Mutating an antibody Fv against a molybdopterin synthase subunit

The target was the molybdopterin synthase sulfur carrier subunit from the Bacteroidota/Chlorobiota group: MKINIRYFGPAREAVGIEIEEMIVSTGISVAGLRELLLEQHPHFSTLAGASRFAVNMDYALDSDIIPEGAEVAVIPPVAGG

The starting heavy chain (HC) and light chain (LC), each numbered sequentially, were: VH: QVQLVQSGAEVKKPGSSVKVSCKASGGYDGVLTISWVRQAPGQGLEWMGWIIVYDGDTNYAQKFQGRVIITADESSNTAYMELNSLKSEDTAVYYCAKGLNPRLIGGRLYPKHIFAIWGQGTMVTVSS VL: DIVLTQTPLSLPVSLGDQASISCRSSQSLLHSDGNNYLHWYLQKPGQSPKLLIYKASNRASGVPDRFSGSGSGTDFTLKISRVEAEDLGVYFCSQGLSSTSATFGAGTKLELK

The predicted pose of the binder on its target:
Amino acid sequence: MKINIRYFGPAREAVGIEIEEMIVSTGISVAGLRELLLEQHPHFSTLAGASRFAVNMDYALDSDIIPEGAEVAVIPPVAGG
Amino acid sequence: QVQLVQSGAEVKKPGSSVKVSCKASGGYDGVLTISWVRQAPGQGLEWMGWIIVYDGDTNYAQKFQGRVIITADESSNTAYMELNSLKSEDTAVYYCAKGLNPRLIGGRLYPKHIFAIWGQGTMVTVSS
Amino acid sequence: DIVLTQTPLSLPVSLGDQASISCRSSQSLLHSDGNNYLHWYLQKPGQSPKLLIYKASNRASGVPDRFSGSGSGTDFTLKISRVEAEDLGVYFCSQGLSSTSATFGAGTKLELK
């Protein structure tokens, strides 16, 4: 299934792109996507555990399933700024 | 974690064909991309081609174009490499390897050739 | 096609030594995404290759921090800060800049003096 990923703030800087399209397995969880993004974007590794994921504009838990065609936001913690 | 298990060693005569299997297990949340890489005794590594298991799309190294056929069975997560018209110089260990998740550009998938997981290898001996 | 030249082809060491292996590419490996698509593998005797470093400088999972990769464009280096017995084997650099081609260097054999 296809999803769209948007990276904010330090995550955008670490990954080097703002928006990414991806094909992933149907039924992927937020946790599964986090692991896949760590594989793809090694500079994201320091932010990955502290970043929150939003699925279609709603903050999601690691156990939540990502629906087909979802917009996923990667939102790193805001430190001092 | 993904594991790749290959079929057993084969002894073949010149002019024949060989078909090696590579089964992926352990689940993968991205698109499974399998490359085939061979290594002649005492030699380096040589990339032969890839398949995207999800849609069956392939690409072959120019050296093997016309002799290699790579296929997949998505239901079993198994890739196959068939090499035709075998010669003695085709004697090698044949590896399958899983790449990272491919790029999606304009609706098309493009493998990245970063081989994170390798099968155990399959020795193919071509002799009279 | 892109040619990778490794030097040296054989690197005799004592345990505890630093080791440095060079890989030179005939073309730049810098992708438009800002990453260098040069990777390093270790093949221990009788084993399959194992990914050590990808995109020039990123350690694969489970790889000790004594391994480091550096370089950009056409010139790349793998360093081992203190060689251990488990590090012996053949090191290959590899490129995968486009989806239609992957090439490997000839290998560098890391072996005891």

All structures and binding effects here were model predictions, so experiments might show something different.

The first variant combined HC N101->Q, HC K112->P and LC N58->L, and the change seemed to hurt predicted binding. In CDR-H3, HC N101 had rested against target L36, and both it and HC K112 had hydrogen-bonded to target Q40. LC N58, in CDR-L2, had touched target P42. The variant could not be placed reliably on the target, and no single mutation could be blamed. The starting sequence remained the working design.

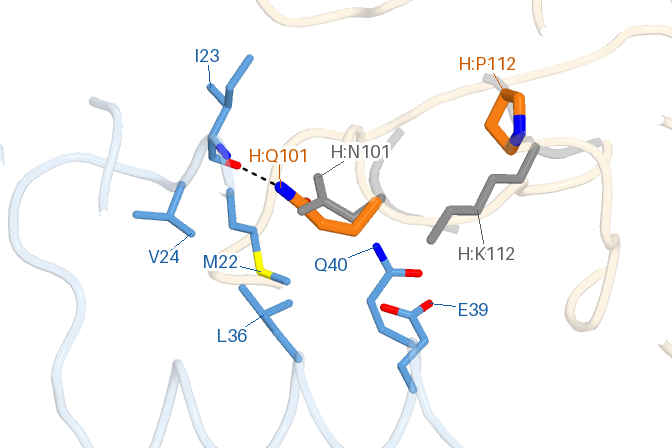
HC N101->Q and HC K112->P near target I23, L36, E39 and Q40, with old side chains gray, new ones orange and target residues blue. Throughout, dashed lines are the polar contacts of just the one model drawn; the text goes by what most predictions agree on, which may be fewer bonds.

The computed binding call for HC L109->F was a large loss. This CDR-H3 leucine had packed against target I23, whereas the phenylalanine variant had no dependable binding geometry. A rigid aromatic ring may have been too bulky for the space, and leucine stayed.

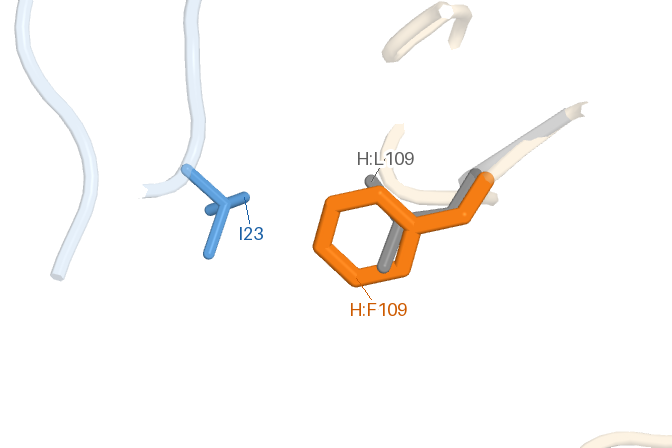
HC L109->F beside target I23, with the variant overlaid on the working design's pose.

Scoring HC Y28->W, HC V31->P and HC L104->I together suggested much poorer predicted binding. In CDR-H1, HC Y28 had contacted target S25, L36 and E39, while HC V31 lay against target I23. HC L104, in CDR-H3, had spanned target strand residues K2, E21, M22 and I23. The new pose was too uncertain to show which contacts suffered, and the whole set was discarded.

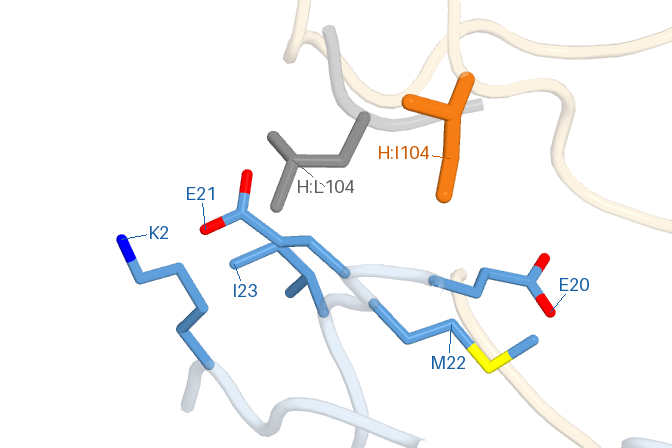
HC L104->I near target K2 and E20 through I23, overlaid on the working design's pose.

With HC K112->Q, HC A116->L and LC N35->G, the predicted affinity rose sharply. In CDR-H3, HC A116 had made no lasting contact, but the longer leucine reached target E39 and packed against it. HC Q112 only grazed target Q40, where lysine had formed a hydrogen bond, and LC K55 lost its bond to that residue's backbone. LC position 35, in CDR-L1, had no stable contact before or after. The added packing plausibly outweighed the lost bonds, although no mutation was tested alone. All three entered the working design.

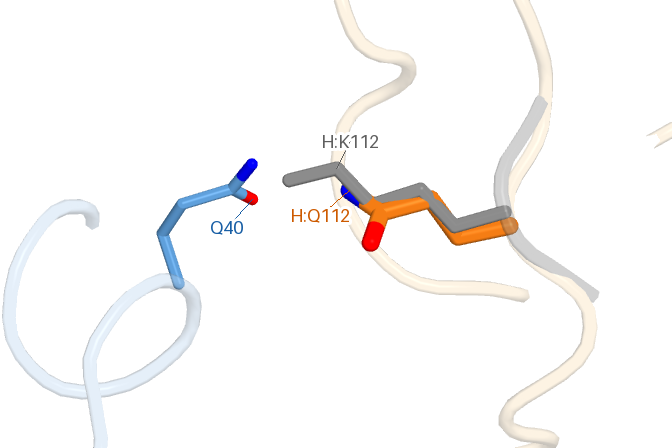
HC K112->Q beside target Q40.

Swapping in HC K98->R left the antibody a stronger predicted binder. Both residues at this CDR-H3 position formed a salt bridge with target E39, although HC Y28 lost its hydrogen bond to that glutamate after the change. Arginine spreads its charge over a flat group that pairs well with a carboxylate, which may have more than compensated. The mutation was carried forward.

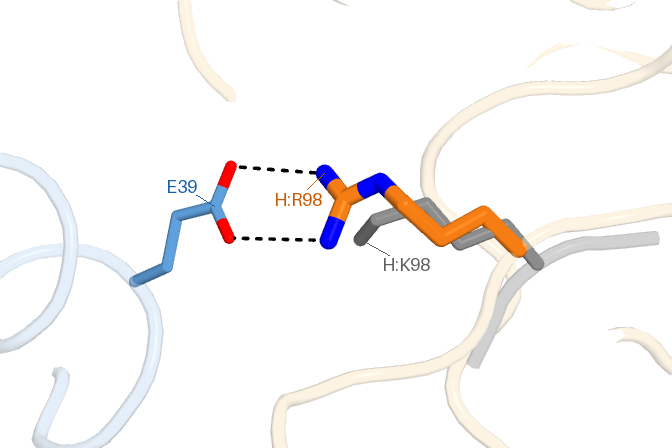
HC K98->R beside target E39.

For modelled binding, HC D29->N was roughly neutral. This CDR-H1 residue kept its main-chain hydrogen bonds to target S25 and its packing against target I28, and asparagine also touched target G32. Because the bonds came from the antibody's backbone, the side chain's charge probably mattered little. The working design kept aspartate.

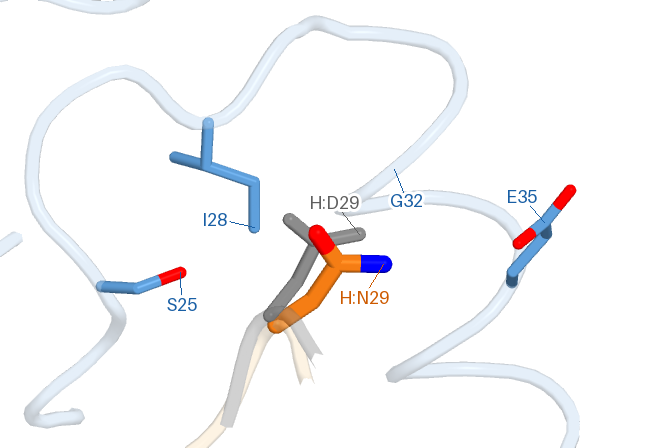
HC D29->N near target S25, I28, G32 and E35.

The HC H113->I change seemed to help predicted binding. Neither residue at this CDR-H3 position touched the target consistently, so the contacts did not explain the gain. An effect on the loop's shape or internal packing was one possibility. Isoleucine joined the working design.

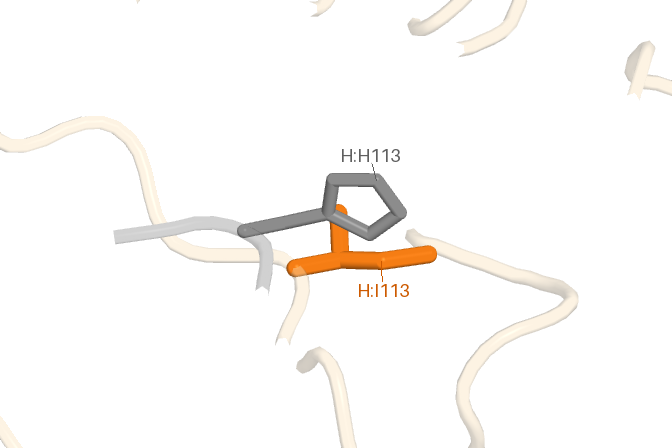
HC H113->I, with no target residue near enough to be drawn.

The computed binding call for HC L109->E was a loss. Glutamate only brushed target I23, against which leucine had packed. HC N101 also lost a hydrogen bond that it had by then formed to the backbone of target I23, and HC L104 lost contact with target K2. A charged group is a poor partner for isoleucine. Taken with the phenylalanine result, this suggested a need for a nonpolar side chain of moderate size, and leucine was retained.

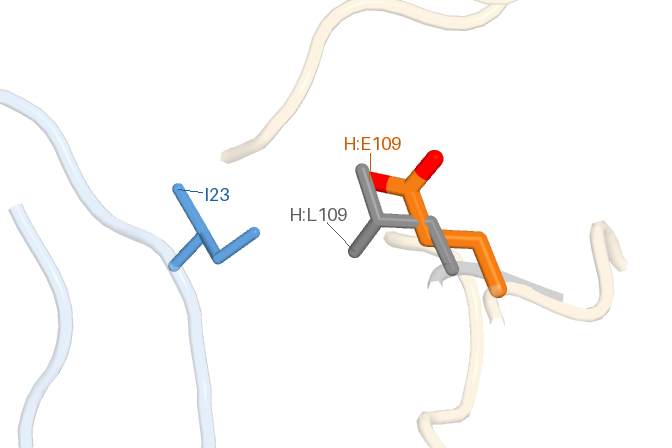
HC L109->E beside target I23.

Scoring HC Y28->I suggested poorer binding in the model. The main-chain hydrogen bond to target S25 survived, but packing against target helix residue L36 disappeared. Isoleucine apparently lacked the reach of the tyrosine ring, and a new contact between HC D29 and target G32 did not appear to make up for it. Tyrosine stayed.

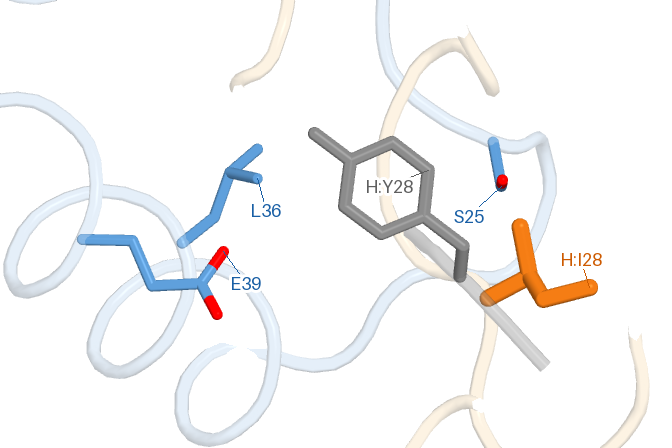
HC Y28->I near target S25, L36 and E39.

With HC G99->N, LC N58->L and LC S101->V, the predicted affinity fell steeply. LC L58 kept the contact with target P42 and added target H43. HC position 99, in CDR-H3, and LC position 101, in CDR-L3, had no persistent contact in either form. Elsewhere, HC Y28 regained its hydrogen bond to target E39, but target I23 lost both its packing with HC Y54 and its backbone bond with HC N101. Replacing a flexible glycine may have distorted CDR-H3, though the mutations' effects could not be separated. None was kept.

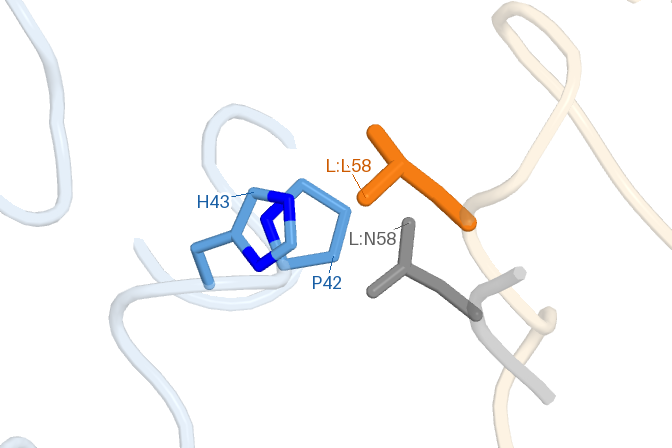
LC N58->L beside target P42 and H43.

Swapping in HC L100->V, HC N101->R and LC N58->S left the antibody a much weaker predicted binder. In CDR-H3, HC L100 had leaned on target E39, while HC N101 had bonded to the backbone of target I23 and, through its own backbone, to target Q40. LC N58 had met target P42. No trustworthy pose emerged, so lost packing or crowding by arginine remained conjecture. The working design was unchanged.

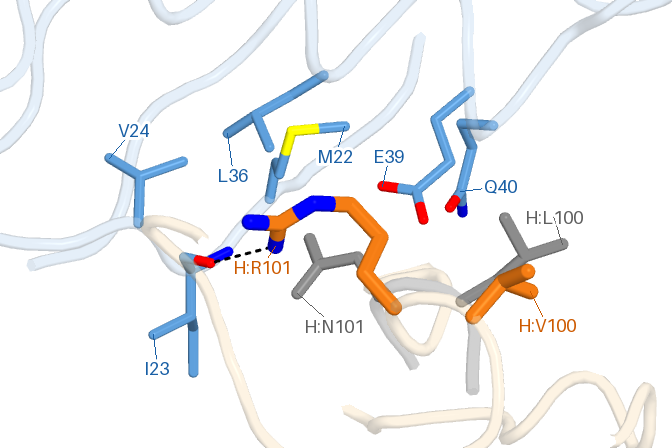
HC N101->R and HC L100->V near target I23, L36, E39 and Q40.

For predicted binding, HC L104->I alone was strongly detrimental. Leucine had covered target K2, E21, M22 and I23, whereas isoleucine contacted only target E21, albeit with a new hydrogen bond between their backbones. The two side chains are the same size, but isoleucine branches nearer the main chain, which probably kept it from lying across the strands. This mutation might also have been enough to explain the earlier loss in combination with HC Y28->W and HC V31->P. It was dropped again.

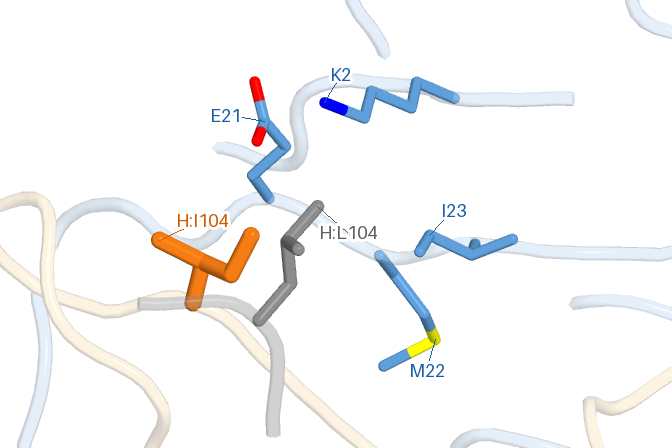
HC L104->I near target K2, E21, M22 and I23.

The HC L104->R change seemed to hurt modelled binding. Arginine kept the packing against target K2, E21 and I23 and formed a salt bridge with that glutamate, but it lost target M22 and brought its positive charge close to target K2. Its long stem may have mimicked leucine better than isoleucine had, limiting the damage, while repulsion probably offset the salt bridge. Leucine remained.

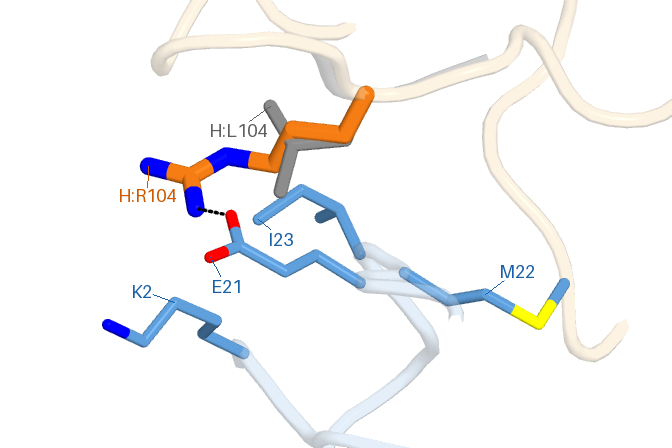
HC L104->R near target K2, E21, M22 and I23.

The computed binding call for LC Y54->R was essentially no change. This framework tyrosine had rested on target P42 and hydrogen-bonded to the backbone of target E39. Arginine did both and also bonded to the backbone of target Q40. The cost of restraining a flexible, charged side chain may have cancelled that addition, and the working design kept tyrosine.

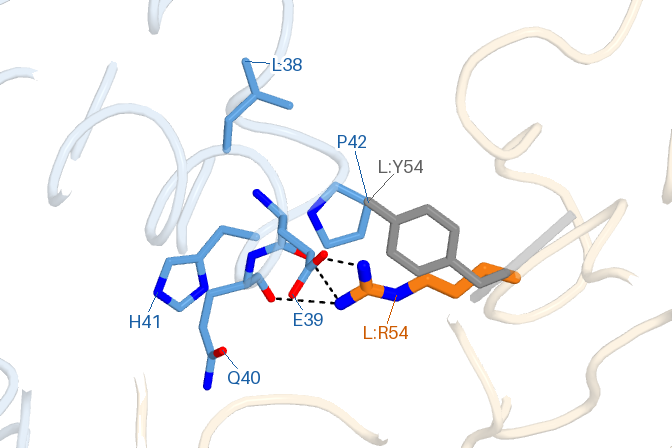
LC Y54->R near target L38 through P42.

Scoring HC Y54->I suggested about the same predicted binding. This CDR-H2 tyrosine had touched target I23, while isoleucine made no lasting contact. The interaction appeared dispensable, perhaps because other HC residues also covered target I23. The mutation was not adopted.

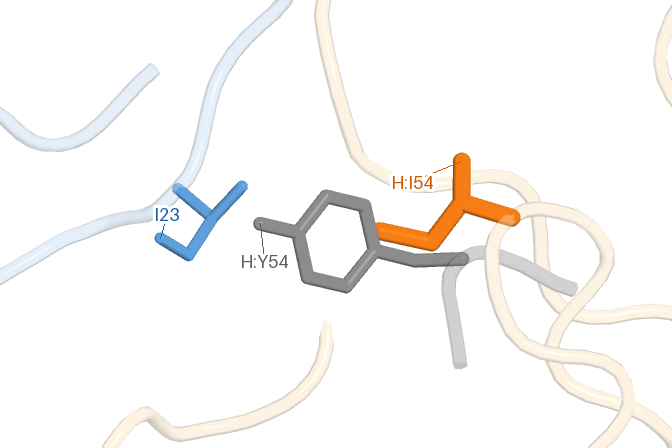
HC Y54->I beside target I23.

The best design overall, predicted to bind far better than the start, carried HC K98->R, HC K112->Q, HC H113->I, HC A116->L and LC N35->G: VH: QVQLVQSGAEVKKPGSSVKVSCKASGGYDGVLTISWVRQAPGQGLEWMGWIIVYDGDTNYAQKFQGRVIITADESSNTAYMELNSLKSEDTAVYYCARGLNPRLIGGRLYPQIIFLIWGQGTMVTVSS VL: DIVLTQTPLSLPVSLGDQASISCRSSQSLLHSDGGNYLHWYLQKPGQSPKLLIYKASNRASGVPDRFSGSGSGTDFTLKISRVEAEDLGVYFCSQGLSSTSATFGAGTKLELK

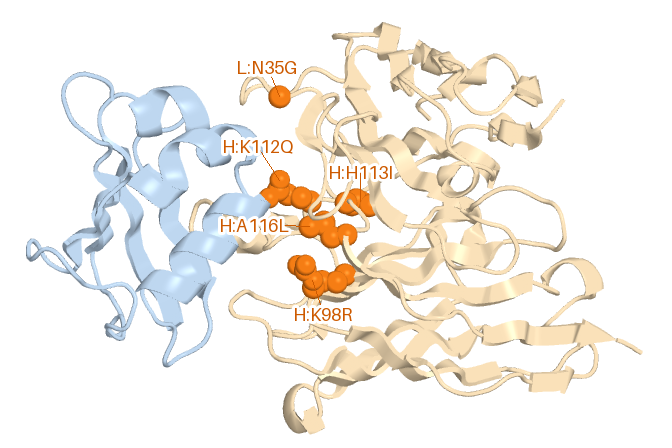
The whole final complex, with the target pale blue, the antibody pale orange and the side chains that differ from the start as orange spheres.

The predictions favored a binder that joined the target's strands around I23 to its helical surface around E39. On the strands, they preferred leucine at HC 104 and HC 109, with HC V31 alongside and HC N101 hydrogen-bonding to both regions. At target E39, they favored arginine at HC 98, accompanied by leucines at HC 100 and HC 116, the latter tested only with HC Q112 and LC G35. Tyrosine at HC 28 reached target L36, the CDR-H1 backbone held target S25, and LC Y54, K55 and N58 gathered around target P42. Isoleucine was preferred at HC 113 despite lacking a stable contact.

HC 29, HC 54 and LC 54 tolerated the replacements tried. The predictions argued against a bulky ring or an acid at HC 109, early branching or a positive charge at HC 104, and a shorter aliphatic residue at HC 28. In these models, an extra hydrogen bond or salt bridge did not repay the loss of well-fitted packing on the target's strands.